Target, a stress-response A/B barrel domain-containing protein from Nyssaceae: MGKFRSITLIKLKEGDREEECVRMLEEQAKAKGLVIKSIEIEIGEDKITPEPLRHGFTHILMITFHTKEDFVAYRCDPKNAKFPSALSKSIEDLLIFNYEAVEL

Starting design, a 75-residue minibinder: GDDDEELDELIAELERMRREKLGQMVAFIAAFRQARDNGDPPETRQALFLAFEEAADMYFEAEYLLDEAKKKKKQ

The site spans a helical stretch of the target, including K68, V72, R75 and F83, and a strand carrying E92, D93 and L94. The binder's first helix meets the strand, while its second runs along the helical stretch. All structures and outcomes here are computed rather than measured, with each effect reflecting how a model rates the interface it predicts.

## Variant 1

Problem: Binder D57 and E63, in the second helix, form salt bridges with target R75 and K68 respectively. What does D57N/E63D do?

Solution: The predicted effect is neutral, so the starting design remains the running best. N57 hydrogen-bonds to target R75, and the shorter D63 still reaches target K68. Hydrogen bonding may compensate for the lost charge pair.

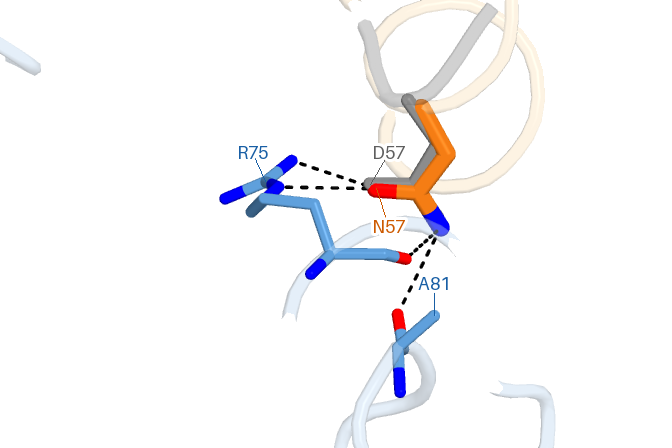
D57N beside target R75 and A81, with the old side chain gray, the new one orange and target residues blue. In every panel, a dashed line is a polar contact in that particular model; some don't hold up in repeat predictions, and the text doesn't count them.

## Variant 2

Problem: In the second helix, binder F49 nestles among target F83, S88, I91 and L94, while E61 touches target C76. How does F49A/E61Q fare?

Solution: This variant is less likely to bind, by the model, and is dropped. Q61 still touches target C76, but A49 makes no lasting contact. Removing the ring from a largely hydrophobic patch is the likelier cause.

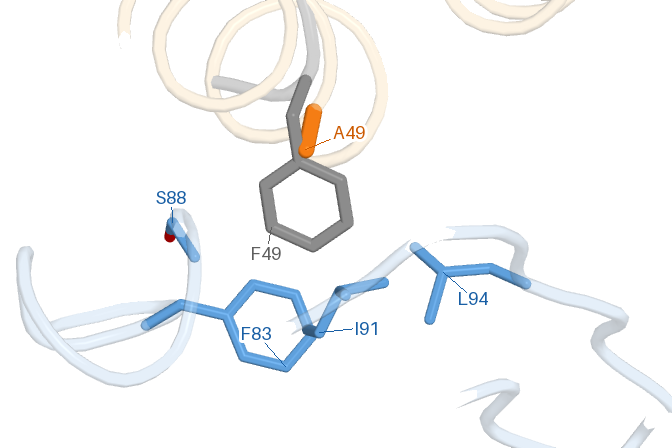
F49A with target F83, S88, I91 and L94.

## Variant 3

Problem: Binder F32, in the first helix, rests on target E92. In the second, A56 grazes target R75 and Y64 lies against target E69 and V72. What follows from F32W/A56L/Y64L?

Solution: A predicted gain makes this the running best. W32 spreads over target I91, E92 and D93, L64 adds target K68, and L56 only brushes the target. Binder D67 also gains a salt bridge to K68. Broader packing may explain the result, though no substitution can be credited alone.

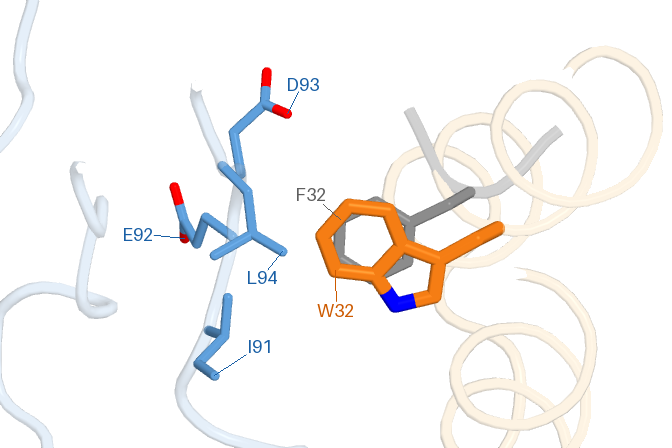
F32W against target I91, E92, D93 and L94.

## Variant 4

Problem: Binder E61 sits against target C76. Does E61L help or hurt?

Solution: It is predicted to stabilize the complex and is carried forward. L61 rests on target V72 instead. Leucine probably suits this nonpolar neighborhood better than a carboxylate, which is costly to shield from water.

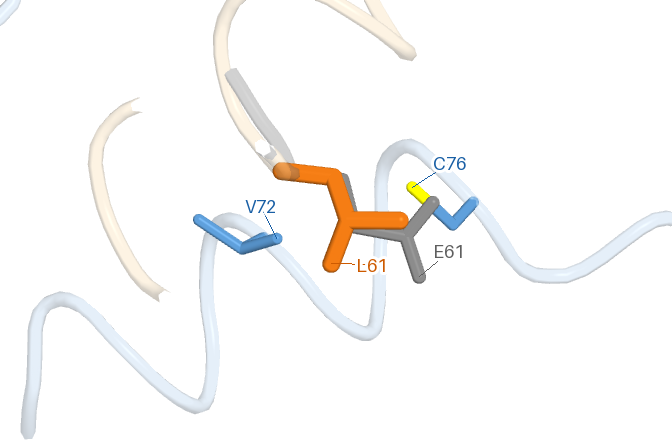
E61L near target V72 and C76.

## Variant 5

Problem: Binder L64 contacts target K68, E69 and V72. With both a positive and a negative neighbor, what does L64D do?

Solution: The predicted effect is negative, and leucine stays. D64 still touches target V72 but lies close to the like-charged target E69, and binder L61 loses its hold on V72. Repulsion and reduced hydrophobic packing probably both contribute.

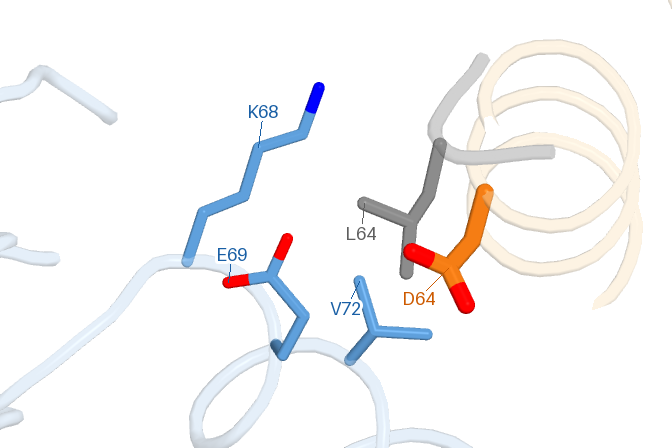
L64D among target K68, E69 and V72.

## Variant 6

Problem: Along the binder's second helix, E53 forms a salt bridge with target R75, D57 with target R75 and K82, and D67 with target K68. What happens with E53K/D57T/D67T?

Solution: The result is a large predicted loss, and the variant is discarded. The model cannot place the binder reliably, so there are no new contacts to interpret. Removing three acids and adding a lysine opposite positive target residues plausibly spoils the charge match.

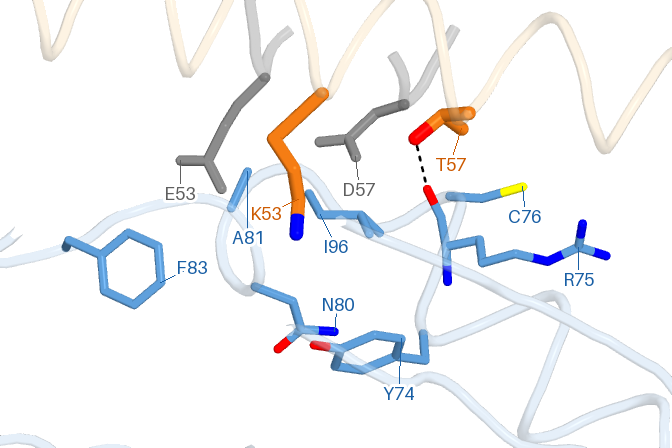
E53K and D57T with surrounding target residues, including R75, C76 and F83.

## Variant 7

Problem: In the second helix, binder P42 touches target K89, L61 covers target V72, and D67 pairs with target K68. What is the effect of P42A/L61A/D67A?

Solution: By the model, the variant is far less likely to bind, and the running best stands. A42 retains its contact, but A61 only skims target V72 and C76, and A67 has no stable partner. The lost packing and salt bridge are likely causes, in unknown proportions.

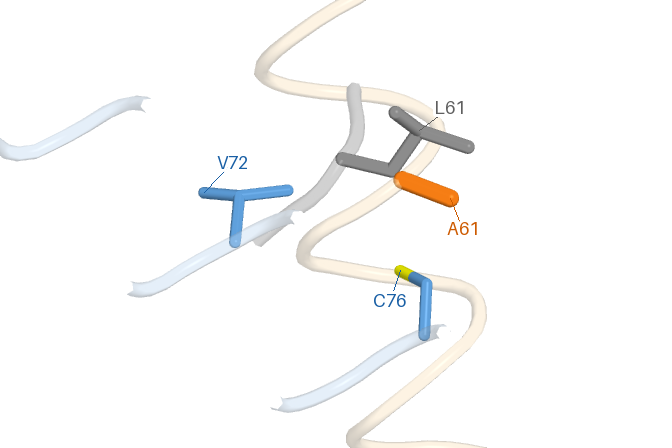
L61A beside target V72 and C76.

## Variant 8

Problem: Binder E53 has a salt bridge to target R75, while binder E63 now has no consistent contact. How does E53W/E63D compare?

Solution: The predicted effect is positive, and both substitutions join the running best. W53 lies against target R75, F83, P84 and L87, and binder F49 gains contact with the last two. D63 forms a salt bridge to target K68. A broad ring can cover both nonpolar residues and the flat face of arginine, which may outweigh the lost charge pair, though D63 could share the credit.

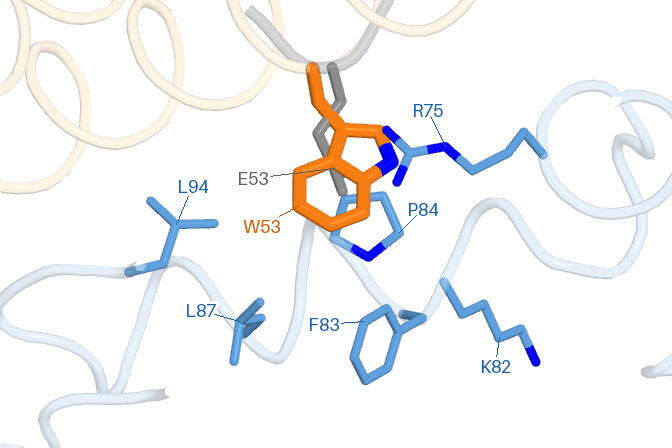
E53W amid target residues including R75, F83, P84 and L87.

## Variant 9

Problem: Binder R45, in the second helix, sits near the like-charged target K13. Binder F49 contacts target P84, L87, S88, I91 and L94, and L56 grazes target R75 and I96. What does R45N/F49E/L56V bring?

Solution: It is predicted to destabilize the complex greatly and is set aside. N45 leaves the charge conflict behind and V56 meets target I96, but E49 has only a hydrogen bond to target S88. Replacing the ring with a charge in a hydrophobic patch probably dominates, consistent with the variant containing F49A.

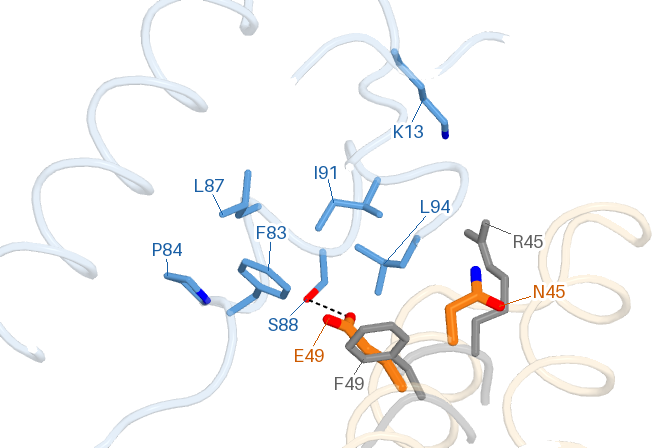
F49E and R45N with target residues including K13, L87, S88 and L94.

## Variant 10

Problem: Binder F49 occupies that same patch, D57 pairs with target R75, and L64 touches target K68, E69 and V72. Where does F49V/D57A/L64E lead?

Solution: The predicted loss is large, and nothing is kept. No trustworthy arrangement of the complex emerges. A smaller side chain at 49, a missing salt bridge and an acid near target E69 could each contribute.

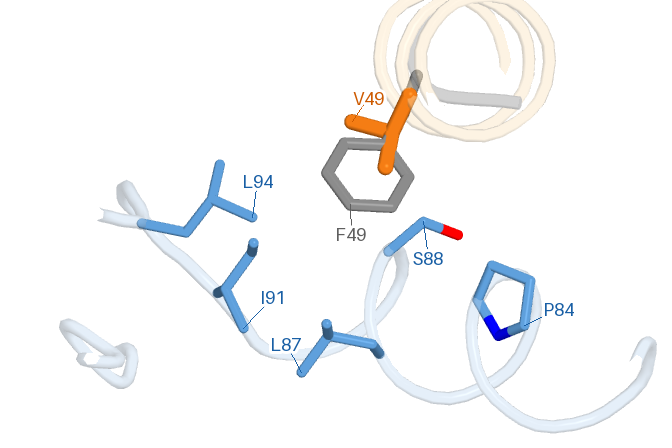
F49V laid onto the earlier design's pose, with target P84, L87, S88, I91 and L94.

## Variant 11

Problem: Binder F60, in the second helix, leans on target F71 and R75. What comes of adding a hydroxyl through F60Y?

Solution: The prediction is essentially unchanged, so phenylalanine stays. Y60 preserves both contacts and hydrogen-bonds to target N98. That bond may merely repay the cost of taking the hydroxyl out of water.

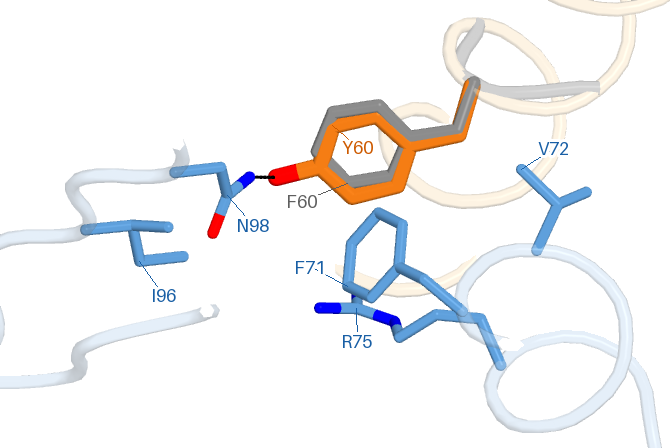
F60Y with target residues including F71, R75 and N98.

## Variant 12

Problem: Binder A12, in the first helix, has no regular target partner, while F60 touches target F71 and R75. Does A12V/F60Y shift the prediction?

Solution: The variant is about as likely to bind, by the model, and is not adopted. Y60 again bonds to target N98. V12 makes no lasting contact, which probably explains why it adds nothing.

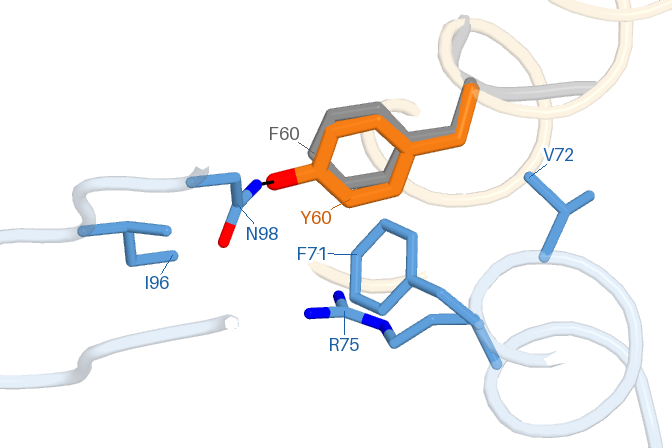
F60Y in this variant, near target F71, R75 and N98.

## Variant 13

Problem: Binder E68, in the second helix, lies near another acid, target E69. With binder F60 still on target F71 and R75, what does F60Y/E68Q do?

Solution: Neither a gain nor a loss is predicted, and the running best holds. Y60 repeats its hydrogen bond, and Q68 lightly touches target E69. The repulsion removed was perhaps weak, as it often is where water screens the charges.

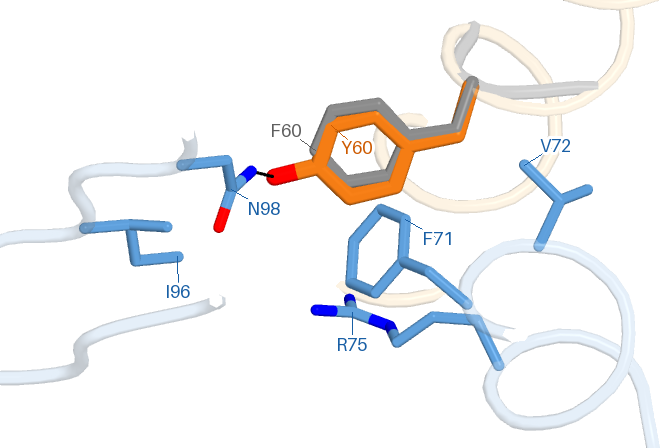
F60Y alongside target F71, V72, R75, I96 and N98.

## Variant 14

Problem: Binder W53 covers target R75, F83, P84 and L87. How does exchanging aromatic rings through W53Y turn out?

Solution: This is a predicted loss, so tryptophan remains. Y53 keeps target R75 but trades the other three for target L94 and I96, and binder F49 and F60 each lose some packing. The smaller ring apparently cannot span the same surface.

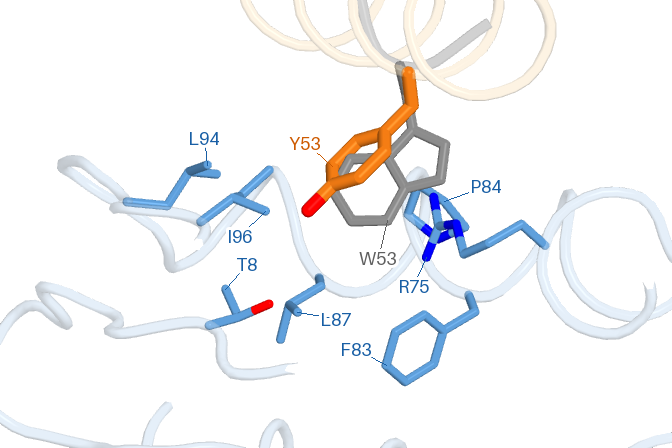
W53Y with target residues including R75, F83, L87, L94 and I96.

## Variant 15

Problem: Binder R36, in the first helix, rests on target E92, hydrogen-bonds to its backbone and forms a salt bridge with target D93. Binder W53 spans target R75, F83, P84 and L87. What about R36Y/W53I?

Solution: The predicted effect is strongly negative, and neither substitution is retained. Y36 touches target K13 and hydrogen-bonds to target E92, but the salt bridge is gone, and I53 scarcely reaches target R75. Lost coverage at 53 fits the W53Y result, although R36Y may add to the damage.

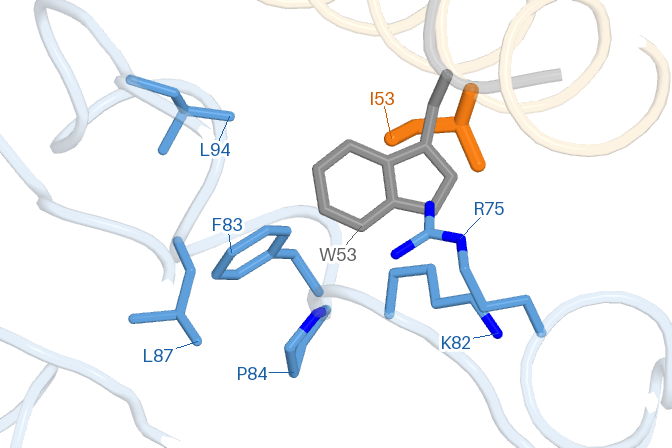
W53I facing target residues including R75, F83, P84 and L87.

## Variant 16

Problem: In the second helix, binder F52 touches target L94 and D63 pairs with target K68. What results from F52R/D63L?

Solution: Binding becomes far less likely, by the model, so the running best is unchanged. The binder's placement is too uncertain for contacts to explain why. Putting a charge against leucine while removing an acid from beside lysine plausibly mismatches both spots.

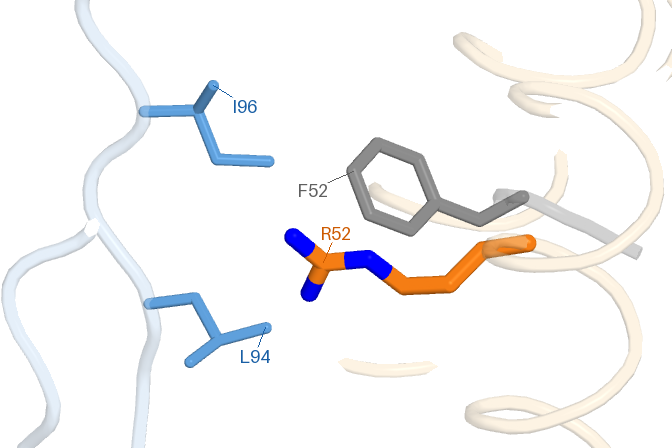
F52R near target L94 and I96.

## Variant 17

Problem: Binder Q46, in the second helix, hydrogen-bonds to target S85 and S88. What does Q46E change?

Solution: The predicted effect is about neutral, and glutamine is kept. E46 bonds only to target S85, suggesting that the bond to S88 matters little or that the charged group compensates for it.

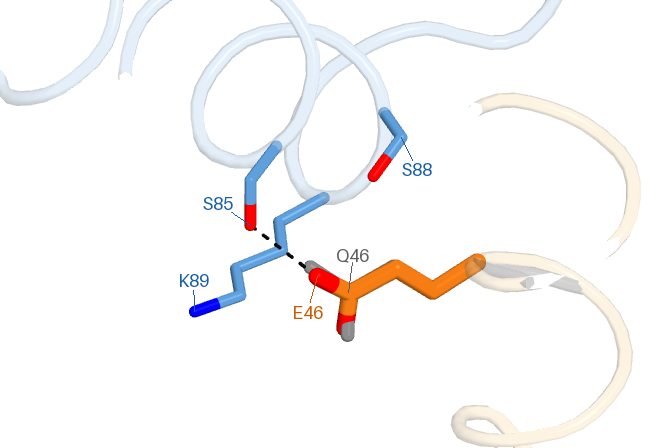
Q46E beside target S85, S88 and K89.

## What the target wants

The overall best is variant 8, which carries F32W/E53W/A56L/E61L/E63D/Y64L and is far more likely to bind than the starting design, by the model.

Final design: GDDDEELDELIAELERMRREKLGQMVAFIAAWRQARDNGDPPETRQALFLAFWEALDMYFLADLLLDEAKKKKKQ

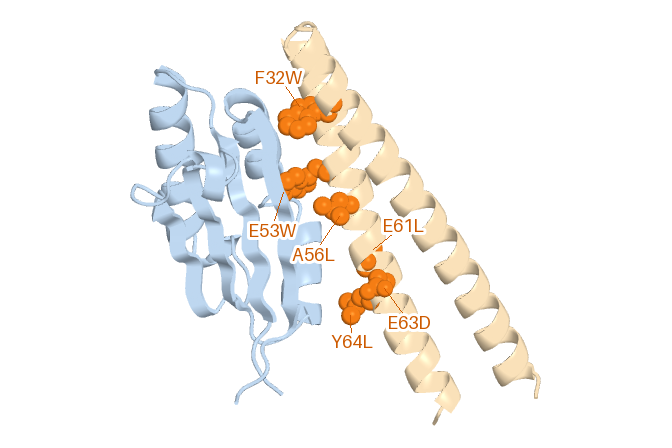
The final complex, with the target pale blue, the binder pale orange and side chains that differ from the start as orange spheres.

The predictions favor large aromatic side chains on the binder's second helix: phenylalanine at 49 and tryptophan at 53, covering the patch around target P84 and L87. Further along, they favor leucines at binder 61 and 64 against target V72, and accept either phenylalanine or tyrosine at 60.

Around this packing, the favored design places acids at binder 57, 63 and 67, opposite target R75 and K68, although asparagine appears tolerable at 57. On the first helix, W32 and R36 engage the target strand at E92 and D93. These preferences, like that for F49, come from combined substitutions and are less certain individually.

The predictions argue against smaller side chains at binder 49, 53 and 61, charges at 49 and 52, acids at 61 and 64, and removing several salt bridges together. An extra hydrogen bond or the removal of a like-charge pair need not bring a predicted gain.